A binder for this site on the acyl carrier protein from Lentzea has to cover exposed leucines and aromatic rings while accommodating the polar and charged side chains among them. The surface is mostly helical, and the binder here is a nanobody. Every structure and effect on binding described below is computed, not measured.

Target sequence: MSEVFVEVADLVGQVTDLPAEEIAADARFDSLANWTSYDALRLLTGIEQKFAVRLDLQEYFAIKDVGGLVAAVASAQEKSG

Starting nanobody: QVQLQESGGGLVQPGGSLRLSCAASGDISRINYMGWYRQAPGHQRELVAVKDRGGNTFYTESVKGRFTISRDNARKMVYLQMNSLKPEDTAVYYCNALYVWIVGGRLGVDDYWGQGTQVTVSS

Numbering is sequential along each chain, not an antibody scheme. In the starting model, Tyr33 of CDR1 rests on target Leu41 and hydrogen bonds to Thr45. CDR2 meets the target between Arg54 and Phe61, while CDR3 runs along target Tyr38 to Gln49 and reaches Gln14. Each design modifies the incumbent, meaning the best so far, and is compared with it.

The first design combines Tyr33Gln, Gly54Asn and Val100Leu, and it ranks far worse. Gln33 keeps the tyrosine's partners, Asn54 in CDR2 grazes target Arg54, and Leu100 in CDR3 adds a backbone hydrogen bond to target Gln49. Although binder Val109 leaves target Arg42, the contacts do not explain so large a drop.

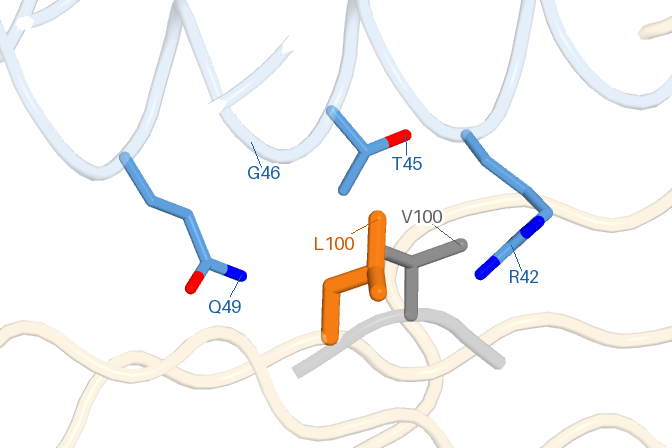
Val100Leu, with the old side chain gray, the new one orange, and target Arg42, Thr45, Gly46 and Gln49 blue. Throughout, dashed lines are the polar contacts of just the one model drawn; the text goes by what most predictions agree on, which may be fewer bonds.

With Phe58Leu, Leu98Val and Leu107Met, predicted affinity is lower. Leu58 still covers the ring's patch. In CDR3, the shorter Val98 loses target Tyr38, and Met107 trades a backbone hydrogen bond to target Gln14 for packing around Gln49. Either loss could matter.

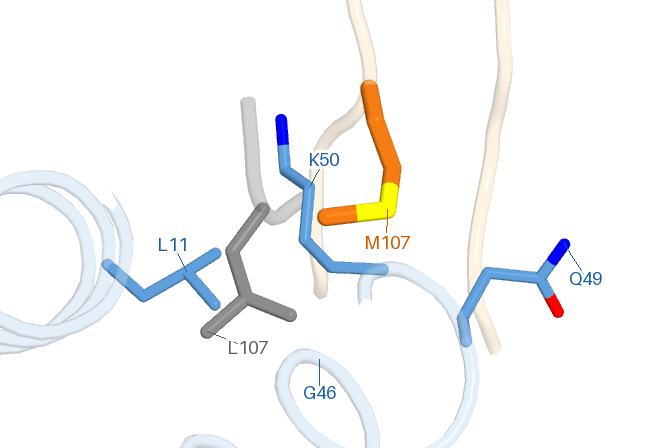
Leu107Met near target Leu11, Gly46, Gln49 and Lys50, with the old binder overlaid on the new pose.

Tyr33Val with Leu107Tyr scores far below the incumbent. The model cannot place this binder reliably, so there are no new contacts to interpret, though valine plainly lacks the hydroxyl that tyrosine offers target Thr45.

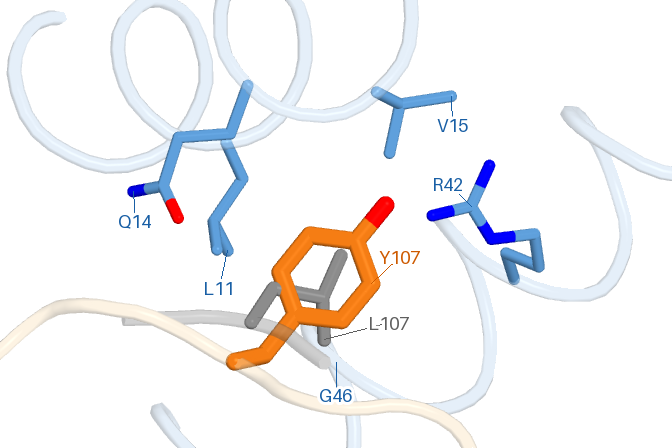
Leu107Tyr with target Leu11, Gln14, Val15 and Arg42.

Val109Ser, alone in CDR3, ranks better and is carried forward. Valine only lies against target Tyr38 and Arg42, whereas serine keeps the arginine contact and hydrogen bonds to the tyrosine. A small hydroxyl seems to suit these polar-tipped neighbours better than a branched hydrocarbon does.

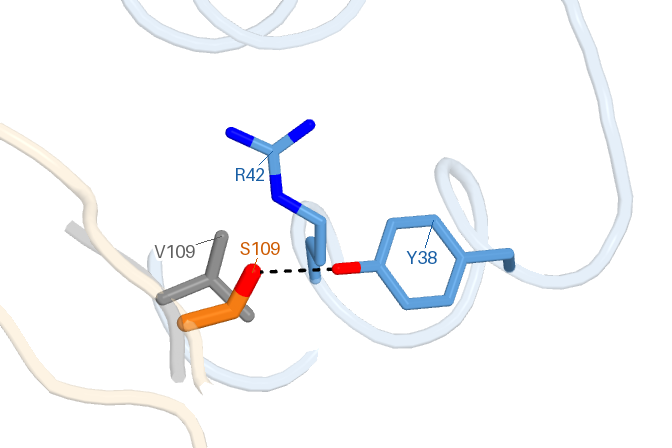
Val109Ser beside target Tyr38 and Arg42.

Tyr33Asn plus Asn56Leu is inferior by the score. Asn33 scarcely reaches target Leu41 and Thr45 and loses the hydrogen bond, probably because it is too short. In CDR2, Leu56 touches target Leu57 as asparagine does, but binder Asp52 slips off that residue.

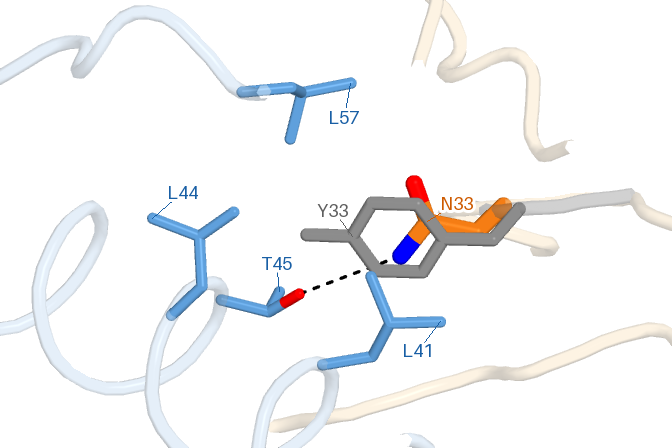
Tyr33Asn with target Leu41, Leu44, Thr45 and Leu57.

Combining Asp52Val, Val100Arg and Ile102Leu makes predicted affinity much lower. Val52 cannot keep the salt bridge to target Arg54, and Arg100 abandons target Arg42 and Thr45, perhaps through bulk or charge repulsion. Leu102 extends the CDR3 contact around target Gln49, but its own effect is hidden.

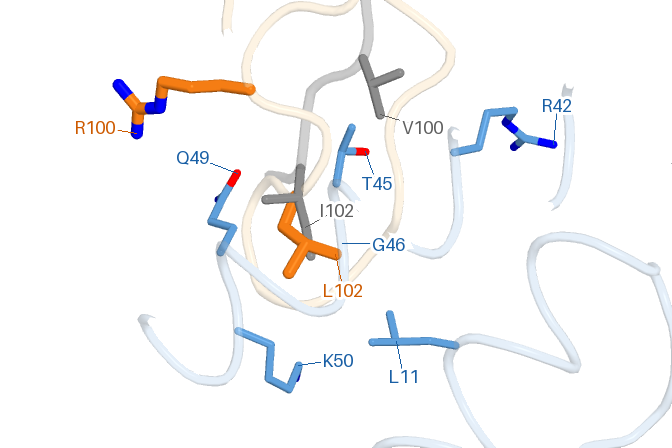
Ile102Leu and Val100Arg with target Arg42, Thr45, Gln49 and Lys50.

The design carrying Thr57Ser, Phe58Asp and Arg106Gly ranks far worse. Ser57 gains a backbone hydrogen bond to target Gln58, and binder position 106 stays peripheral. Asp58 puts a carboxylate against target Leu57 and Phe61, where shedding water is probably costly, and binder Asp52 loses its salt bridge.

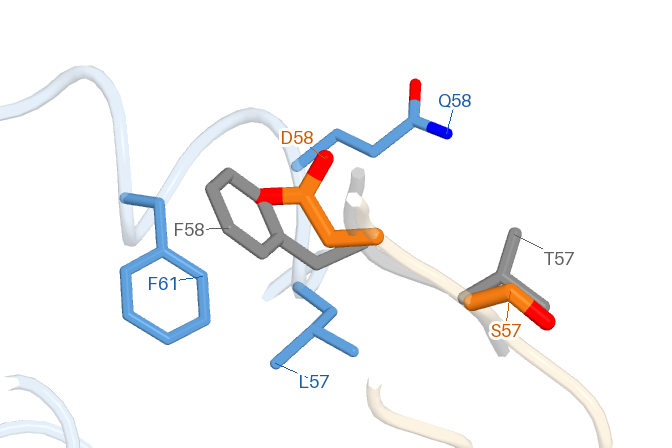
Phe58Asp and Thr57Ser against target Leu57, Gln58 and Phe61.

Together, Asn56Ile, Phe58Met and Gly105Asn score below the incumbent. Met58 covers the phenylalanine's patch and Asn105 retains the backbone hydrogen bond to target Gln14. The trouble may be a looser CDR2, since Ile56 only brushes target Leu57 and binder Tyr59 loses its backbone bond to target Gln58.

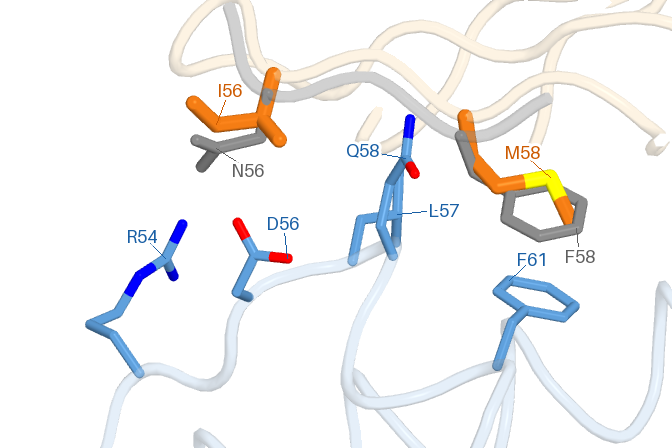
Phe58Met and Asn56Ile with target Asp56, Leu57, Gln58 and Phe61.

For Phe58Thr with Gly105Asp, predicted affinity is lower. The backbone bond from position 105 to target Gln14 survives, but binder Asn56 and Tyr59 lose their holds on target Leu57 and Gln58. Threonine touches the ring's partners, presumably with less nonpolar surface.

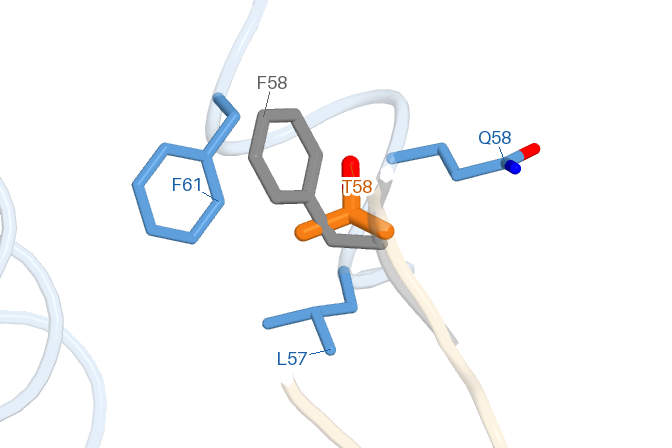
Phe58Thr beside target Leu57, Gln58 and Phe61.

Tyr33Arg, Asp52Ala and Ile102Val give a design that ranks worse. Arg33 forms a salt bridge with target Glu48, and Val102 makes a backbone hydrogen bond to target Gln49. These gains apparently cannot repay losing the tyrosine's contacts and the aspartate's pairing with target Arg54.

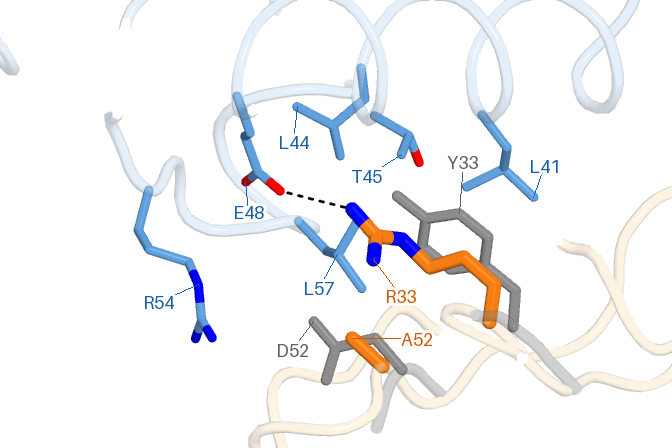
Tyr33Arg and Asp52Ala with target Leu41, Thr45, Glu48 and Arg54.

Leu98Met with Asp111Glu scores about level with the incumbent, which stays. Both CDR3 substitutions conserve the chemistry: Met98 still lies on target Tyr38 and Leu41, and Glu111 still meets that tyrosine.

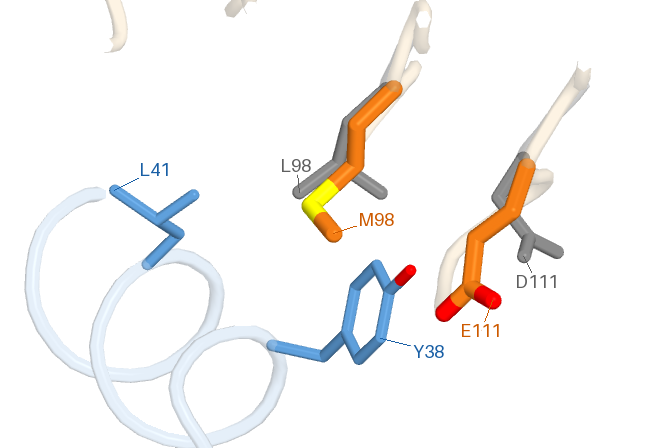
Leu98Met and Asp111Glu against target Tyr38 and Leu41.

Asn56Ser paired with Ile102Leu is superior by the score and becomes the incumbent. Where asparagine simply leans on target Leu57, serine also hydrogen bonds to that residue's backbone and to target Asp56. Leu102 keeps the packing on target Gln49, adds a backbone bond to it and reaches Lys50. Either substitution, or both, could supply the gain.

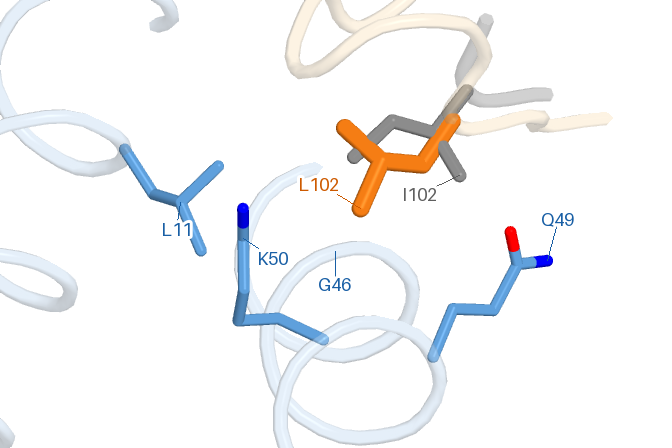
Ile102Leu with target Leu11, Gly46, Gln49 and Lys50.

On its own, Leu98Pro makes predicted affinity much lower. Proline keeps target Leu41 but loses Tyr38, and binder Tyr33 switches its hydrogen bond from target Thr45 to Glu48. With a constrained backbone and no amide hydrogen, proline may distort the base of CDR3.

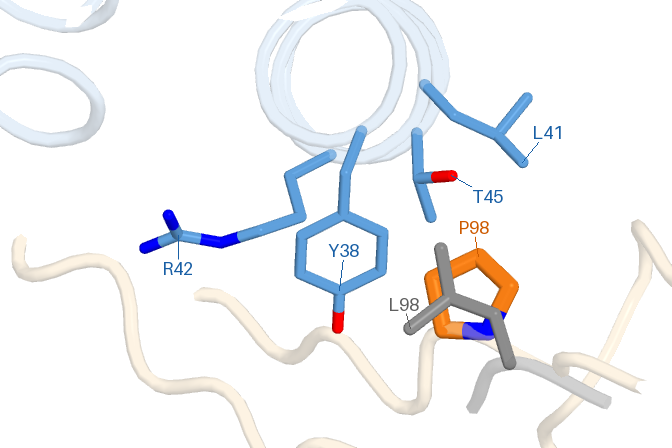
Leu98Pro near target Tyr38, Leu41, Arg42 and Thr45.

Leu98Ile, Asp110Ala and Asp111Glu together score above the incumbent, and all three are kept. Ile98 and Glu111 preserve the earlier packing, Ala110 now grazes target Tyr38, and framework Tyr37 gains a hydrogen bond to target Ser37. Removing a charge with no steady target partner may help, but no substitution is isolated here.

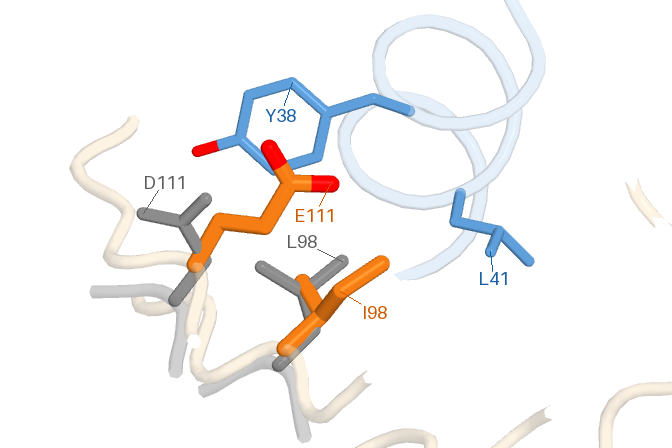
Leu98Ile and Asp111Glu beside target Tyr38 and Leu41.

The single substitution Ser56Val ranks worse. Valine still contacts target Leu57 but forms neither of serine's hydrogen bonds. This suggests that the hydroxyl matters, and that packing alone serves this target loop less well.

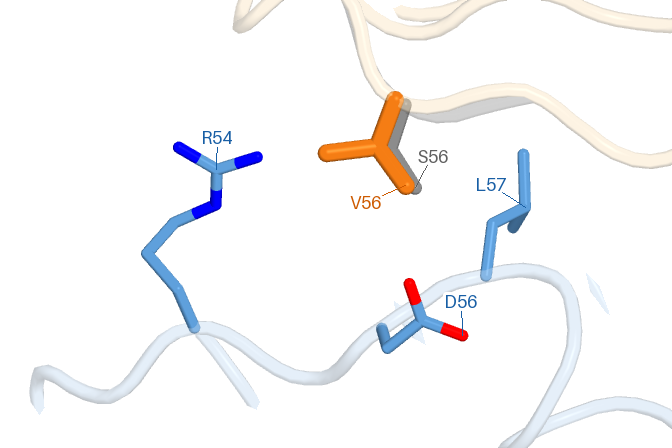
Ser56Val with target Arg54, Asp56 and Leu57.

With Phe58Glu, Tyr59Arg and Ser109Asp, the design is far inferior by the score. Asp109 keeps the bond to target Tyr38 and gains a salt bridge to Arg42. However, Glu58 brings charge onto target Leu57 and Phe61, and Arg59 loses the backbone bond to target Gln58, which together probably outweigh any benefit.

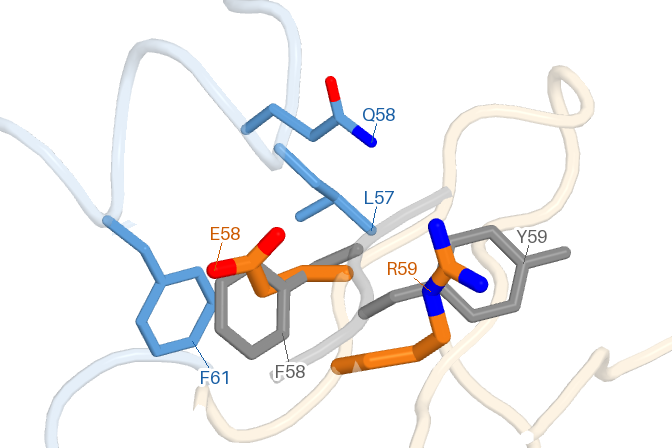
Phe58Glu and Tyr59Arg near target Leu57, Gln58 and Phe61.

Phe58Leu, Leu102Trp and Ala110Met leave predicted affinity lower. Trp102 reaches further, to target Leu11 and Gly46, while Met110 stays marginal. Leu58 gives up target Leu57, and binder Leu47 and Tyr59 lose target Phe61 and Gln58 respectively, hinting that the ring supports its neighbours.

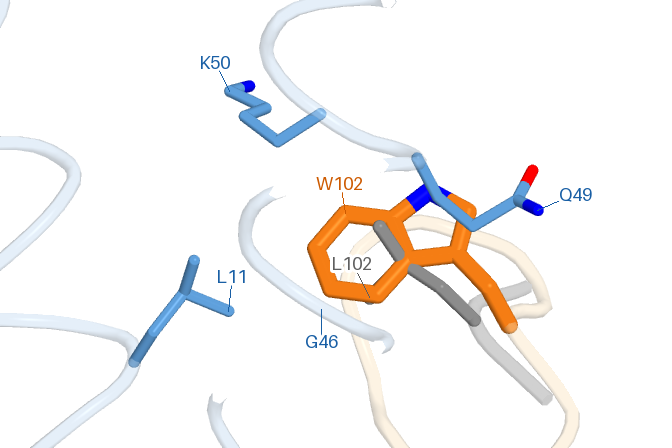
Leu102Trp against target Leu11, Gly46, Gln49 and Lys50.

Val50Ala plus Leu107Ser scores far below the incumbent. Ala50 thins an already light CDR2 contact, and Ser107 moves to target Gln49, leaving Leu11 and the backbone bond to Gln14. The binder shifts and its Tyr33 loses hydrogen bonds to target Leu41 and Thr45, so one or both original side chains may steady the pose.

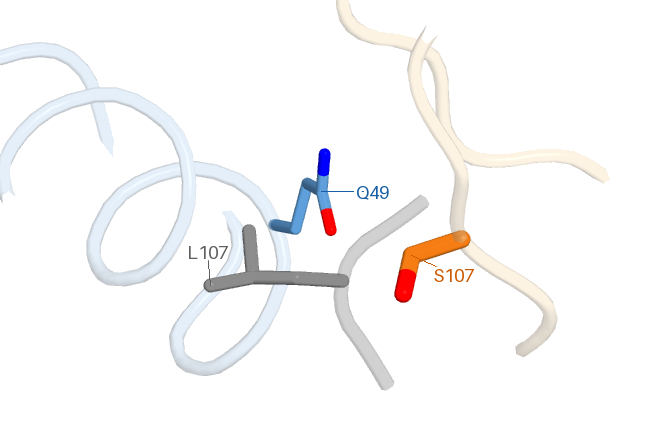
Leu107Ser near target Gln49, with the old binder overlaid on the new pose.

Introducing Tyr33Pro, Ser56Ile and Ser109Arg yields a design that ranks far worse. No trustworthy placement emerges, so contacts cannot explain the result, but each substitution removes a hydroxyl from a residue that hydrogen bonds to the target in the incumbent.

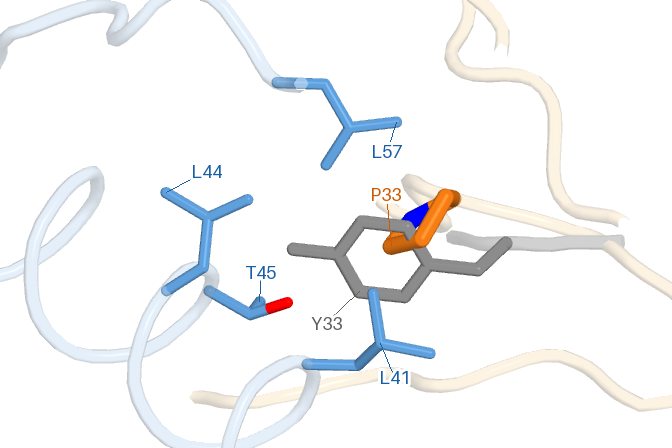
Tyr33Pro with target Leu41, Leu44, Thr45 and Leu57.

The best design overall carries Asn56Ser, Leu98Ile, Ile102Leu, Val109Ser, Asp110Ala and Asp111Glu. It ranks far better than the start, and its interface is modelled with confidence.

Its sequence: QVQLQESGGGLVQPGGSLRLSCAASGDISRINYMGWYRQAPGHQRELVAVKDRGGSTFYTESVKGRFTISRDNARKMVYLQMNSLKPEDTAVYYCNAIYVWLVGGRLGSAEYWGQGTQVTVSS

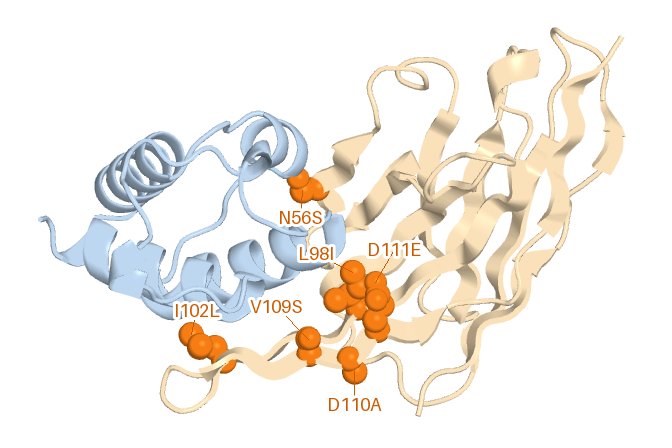
The whole final complex, with the target pale blue, the binder pale orange and side chains that differ from the start as orange spheres.

For this target, the predictions favor two aromatic anchors on the binder: Tyr33, which packs and hydrogen bonds around target Leu41, Leu44 and Thr45, and Phe58, which covers target Leu57, Gln58 and Phe61. Every design replacing either ranks worse, although always alongside other substitutions. In CDR3 they favor aliphatic side chains, with Ile98 on target Tyr38 and Leu41, Val100 on target Arg42 and Thr45, Leu102 on target Gln49 and Lys50, and Leu107 on target Leu11.

Small hydroxyls are preferred where the surface turns polar. Serine beats valine in direct comparisons at binder position 56, facing target Asp56, and at 109, facing target Tyr38. The backbone bonds to target Gln14 and Gln58 also look worth preserving.

The predictions disfavor proline at binder position 98 and, less directly, an acid at 58, arginine at 100, serine at 107 and a nonpolar replacement for Asp52. A new salt bridge rescues neither design that gains one while giving up an aromatic anchor.